The surface covered by this nanobody is a largely helical patch of the Bacillota RNA polymerase sigma factor sigV, where nonpolar side chains lie among charged ones. All structures and binding effects here are model predictions, and experiments might show something different.

Target sequence: MFLVKQAQRGDADAFVALIEKYKMDLYKVAKAYLKNEEDVADVMQETTLSAWEHLGELKKAAYFKTWLTRILINNCNNVLRERKRCIATKDFSMQGEEPQAKTDAEFYEMLSCLPEKYKHIFLLYYGQGFRTREIAEILDLSENTVKSRLRRGRESLKSQLIL

Starting nanobody: EVQVVESGGGLVQPGGSLRLSCAASGFTFSFNRAMIGWYRQAPGNQHERVAIITYGGYTDYPDSVKGRFTISRDNAKNTGYLQMNSLKSEDTAVYYCATIVLTLNLKGVQYWGQGTQVTVSS

Residues are numbered sequentially along each chain, without an antibody numbering scheme. Each mutant is compared with the parent sequence, the best design up to that point.

## Mutant 1: I100->F

With I100->F in CDR3, the modelled interface deteriorates. The isoleucine rests against target G10 and W52, whereas the mutant cannot be placed reliably, perhaps because the ring is too bulky there.

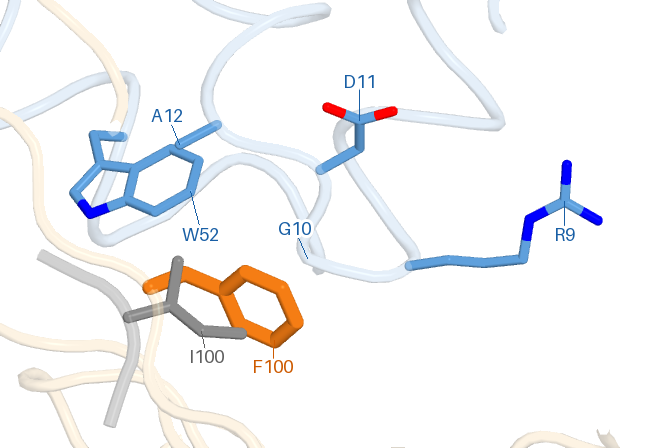
I100->F near target G10 and W52, with the old side chain gray, the new one orange and target residues blue. Each close-up shows one of several predicted models, with close polar atoms joined by dashes; a bond that most other predictions lack is treated as absent in the text.

## Mutant 2: R33->L

The CDR1 mutant R33->L is predicted to bind more weakly. The arginine forms salt bridges with target E46 and E53 and lies against target L49. Leucine cannot pair with either acid, which may explain why no dependable binding mode emerges.

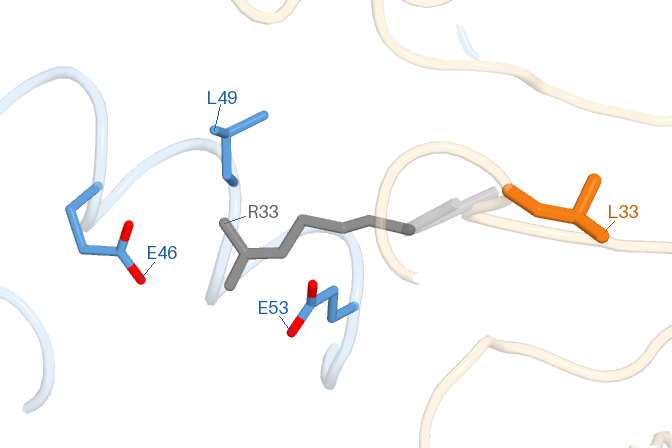
R33->L, overlaid on the parent pose, with target E46, L49 and E53.

## Mutant 3: L102->V

L102->V, in CDR3, is expected to give a weaker binder. The leucine touches the rings of target F15 and W52. A shorter side chain may fit less well in this parent sequence, but the mutant's placement is too uncertain to tell.

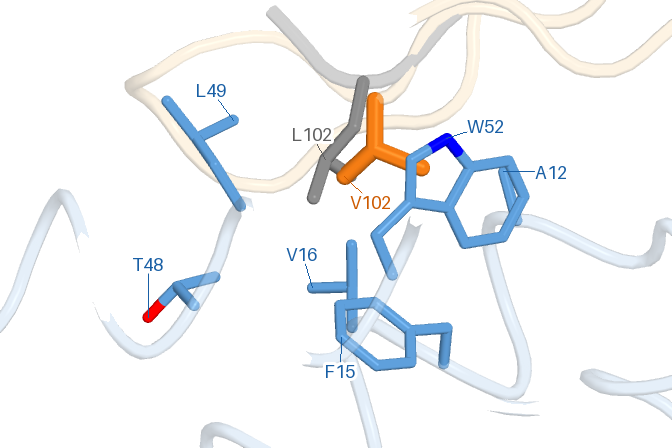
L102->V, overlaid on the parent pose, near target F15 and W52.

## Mutant 4: L106->I

The modelled interface deteriorates with L106->I in CDR3. Leucine meets target V16 and T48, while the mutant has no well-defined pose. As the residues are isomers, the position of the branch probably matters.

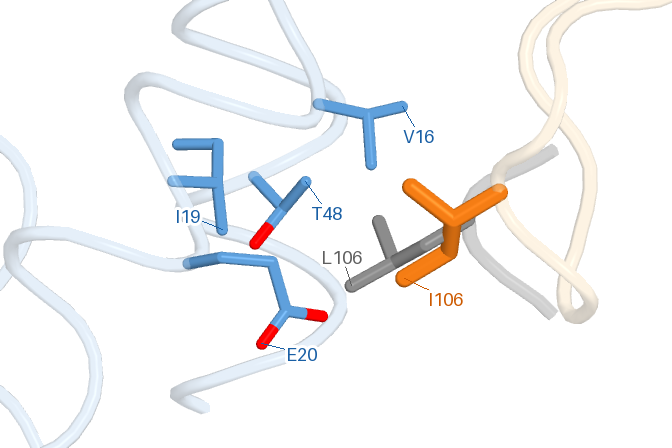
L106->I, overlaid on the parent pose, near target V16 and T48.

## Mutant 5: R33->Y

R33->Y is predicted to weaken binding. Tyrosine can donate a hydrogen bond but cannot replace the salt bridges to target E46 and E53. As with leucine, no reliable complex results, suggesting that arginine's charge or reach is needed.

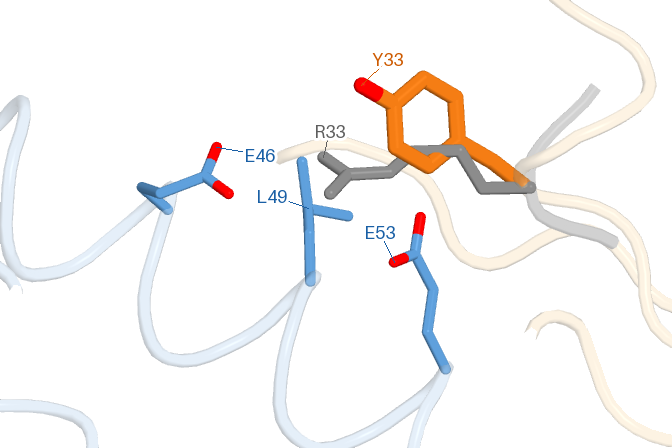
R33->Y, overlaid on the parent pose, with target E46, L49 and E53.

## Mutant 6: Y55->G

With Y55->G in CDR2, the nanobody is predicted to bind far more tightly and becomes the parent sequence. Tyrosine leans on target E53, which glycine only grazes. Binder N32 gains a hydrogen bond to that glutamate, although binder R33 stops packing against it and binder L106 leaves target V16. Removing the ring plausibly lets the loops settle around the target's E53.

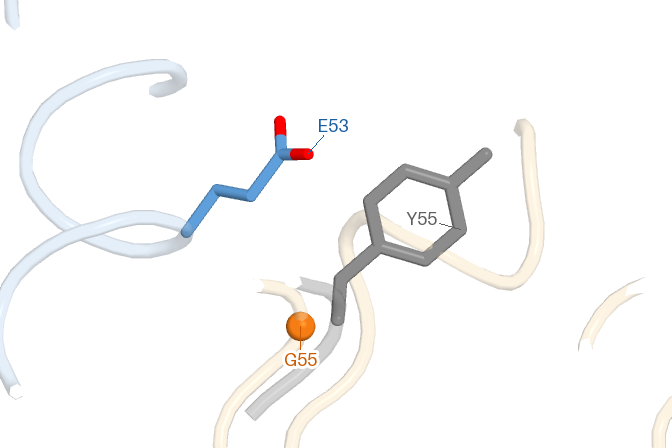
Y55->G beside target E53.

## Mutant 7: I100->L

The I100->L mutant is expected to be a weaker binder. Leucine keeps the contact with target G10 but loses target W52, so isoleucine's branch near the backbone appears better placed to meet the indole ring.

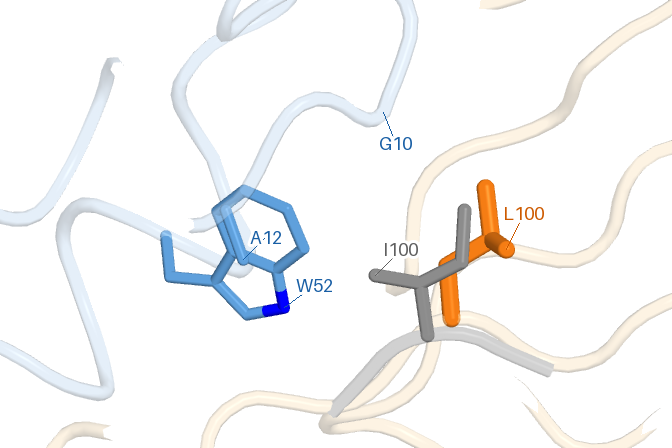
I100->L with target G10, A12 and W52.

## Mutant 8: L102->V

When L102->V is made alongside G55, the modelled interface improves, and the substitution is carried forward. Valine retains target F15 and W52 but gives up target L49, which binder L104 picks up, while binder L106 gains target I19. The smaller residue may let CDR3 repack. Since mutant 3 differs only at position 55, the effect evidently depends on that background.

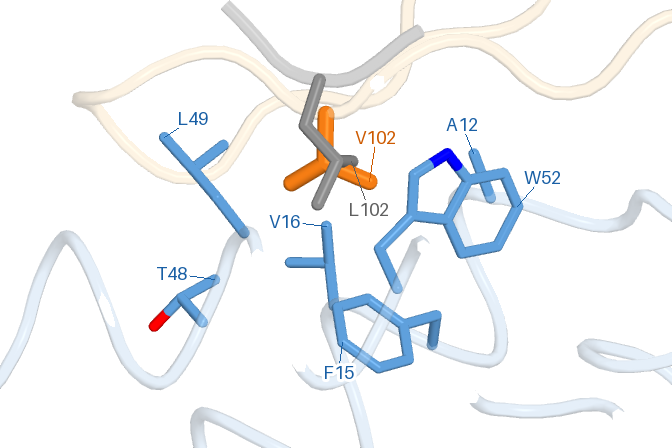
L102->V among target F15, L49 and W52.

## Mutant 9: I100->K

Weaker binding is predicted for I100->K. Isoleucine sits against target G10 and W52, and its backbone hydrogen-bonds to the latter. Lysine offers only a hydrogen bond to the target G10 backbone, and framework R49 of the binder loses touch with target R9. The polar bond seems a poor exchange for nonpolar packing.

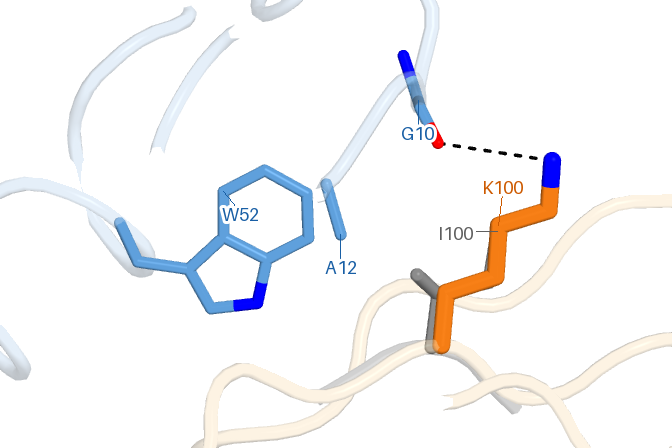
I100->K with target G10, A12 and W52.

## Mutant 10: D60->A

The modelled interface deteriorates sharply with D60->A in CDR2. In this parent sequence the aspartate only brushes target R9, although the two form a salt bridge in the starting design. The mutant cannot be positioned with confidence, and so faint a contact does not explain so large an effect.

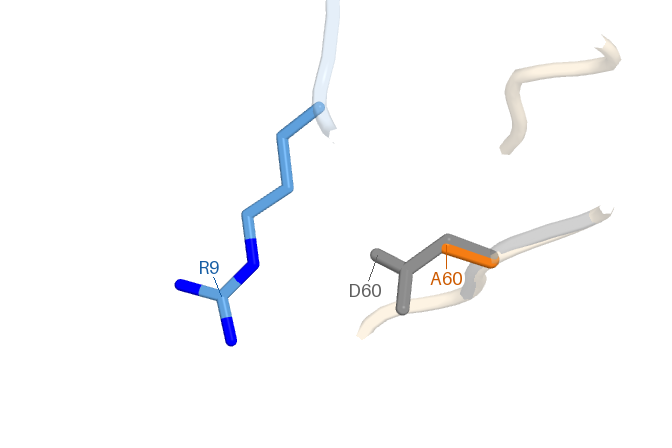
D60->A, overlaid on the parent pose, beside target R9.

## Mutant 11: I52->E

I52->E, in CDR2, is expected to make a much weaker binder. Marginal contacts with target Q8 and R9 give way to equally marginal ones with R9 and G10, while binder L106 reaches target E20. The new glutamate forms no salt bridge, so the cost may come from partly burying an unpaired charge.

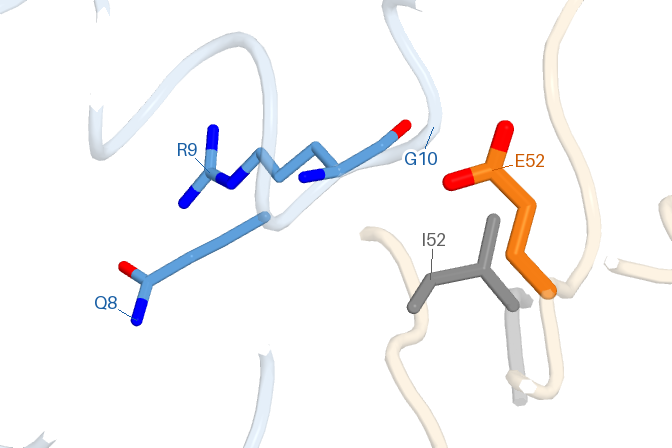
I52->E near target Q8, R9 and G10.

## Mutant 12: Y58->L

Predicted binding is essentially unchanged by Y58->L in CDR2, and the parent sequence keeps tyrosine. Both residues lie against target G56, with leucine also touching target E57. An aromatic ring appears dispensable here.

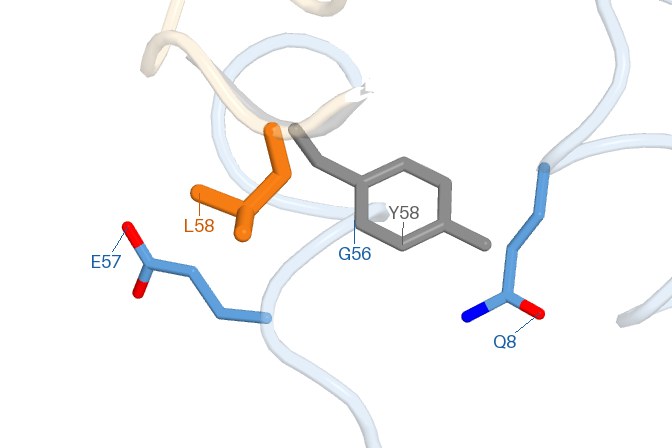
Y58->L near target Q8, G56 and E57.

## Mutant 13: I52->T, D60->S and L104->K

Combining I52->T and D60->S in CDR2 with L104->K in CDR3 gives a mutant predicted to bind more tightly, and all three enter the parent sequence. Like their predecessors, T52 only skims target Q8 and R9, and S60 only target R9. K104 keeps target L49 and adds target Q45, while binder L106 gains target V16 and E20. Lysine's long stem can pack while its charge stays solvated, but no substitution can be credited individually.

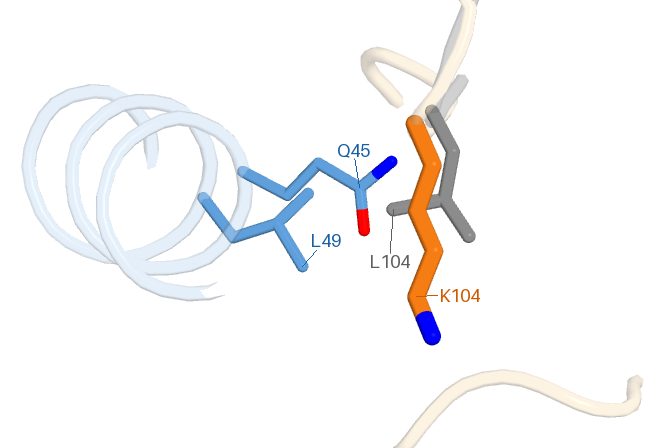
L104->K with target Q45 and L49.

## Mutant 14: V102->I

The modelled interface holds about level with V102->I, which is not retained. Isoleucine adds target A12 to the contacts with F15 and W52, but binder K104 loses target L49. The gain and loss may cancel.

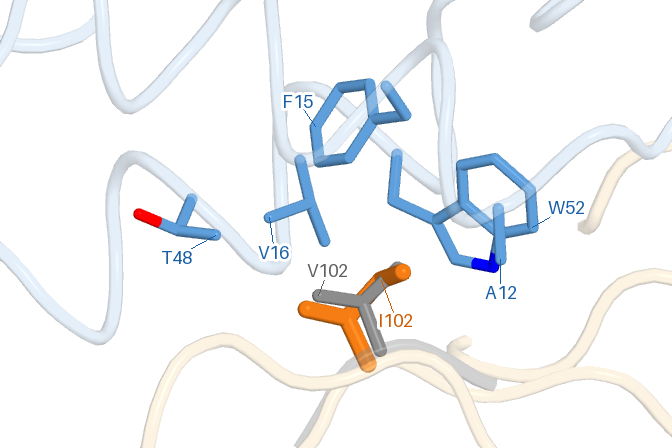
V102->I among target A12, F15 and W52.

## Mutant 15: R33->K, T54->I and V102->I

With R33->K, T54->I and V102->I, one in each CDR, the nanobody is predicted to bind far more weakly. K33 still touches target L49 but lacks the salt bridges to target E46 and E53 and the backbone hydrogen bond to target W52. The pose shifts: binder residue 54 moves from the fringe of target E53 and G56 onto G10 and A12, and residue 102 leaves target F15 and W52 for V16, T48 and Q45.

Binder N32 also loses target E53, and new contacts, including a salt bridge from binder K104 to target D42, do not compensate. Because V102->I alone is neutral, the cause probably involves one or both of the other substitutions.

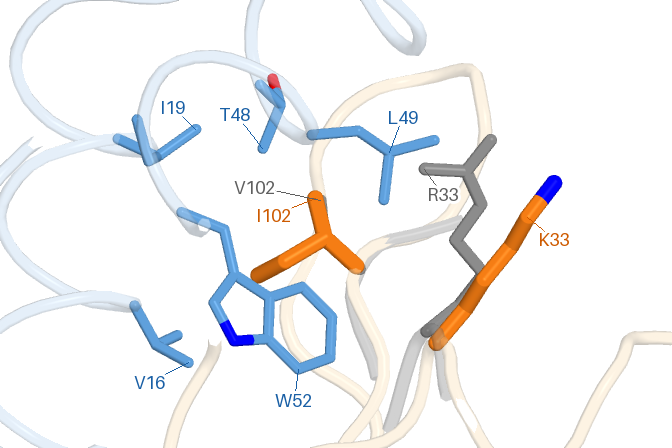
V102->I and R33->K, with the old binder overlaid on the new pose, near target V16, T48, L49 and W52.

## Mutant 16: V102->M

A much weaker binder is expected from V102->M, so valine stays. Methionine leaves target F15 and W52 for I19, with a backbone hydrogen bond to target Q45. Binder N32 and K104 lose target E53 and L49, respectively. The longer chain probably cannot fit beside the aromatic rings without disturbing other contacts.

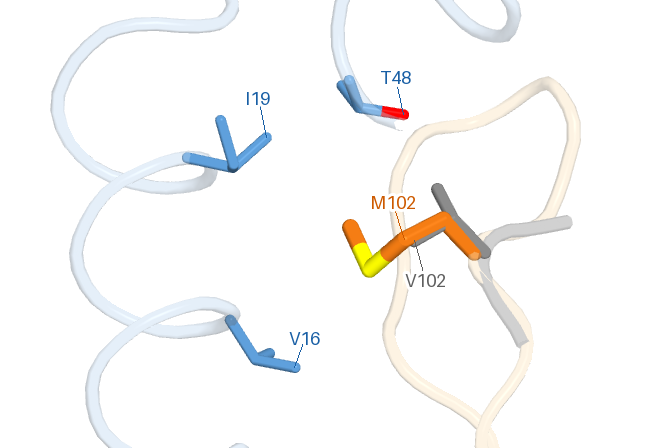
V102->M, with the old binder overlaid on the new pose, near target V16, I19 and T48.

## The resulting design

The best design is mutant 13, which carries I52->T, Y55->G, D60->S, L102->V and L104->K. Its interface is modelled with confidence, and it is predicted to bind far more tightly than the starting nanobody.

Final sequence: EVQVVESGGGLVQPGGSLRLSCAASGFTFSFNRAMIGWYRQAPGNQHERVATITGGGYTSYPDSVKGRFTISRDNAKNTGYLQMNSLKSEDTAVYYCATIVVTKNLKGVQYWGQGTQVTVSS

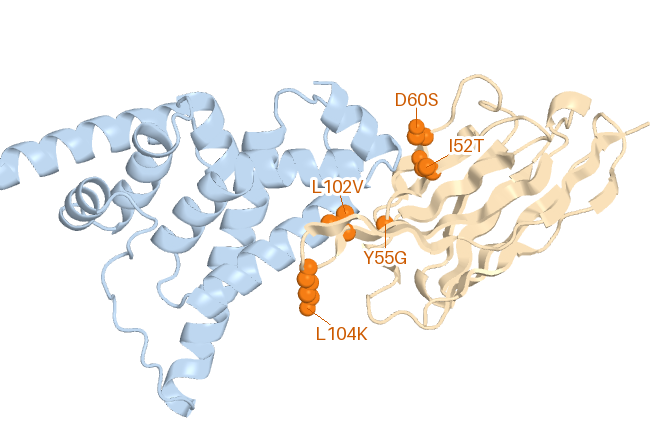
The final complex, with the target pale blue, the binder pale orange and side chains that differ from the start as orange spheres.

The predictions favor a binder that covers the target's nonpolar patch with closely fitted side chains: M35 and I100 against target G10 and W52, valine or isoleucine at 102 against target F15 and W52, and L106 against target V16, I19 and E20. Beside this patch, they favor arginine at 33 to pair with target E46 and E53, and glycine at 55, which appears to let binder N32 hydrogen-bond to target E53. Valine at 102 is favored only with that glycine present. Position 58 accepts tyrosine or leucine, while binder T52, S60 and K104 are supported only as a group.

The predictions argue against leucine or tyrosine at binder position 33, glutamate at 52, tyrosine at 55, alanine at 60, phenylalanine, leucine or lysine at 100, methionine at 102 and isoleucine at 106. In CDR3, shape appears to matter along with hydrophobicity, since even exchanging isomers at 100 or 106 weakens predicted binding.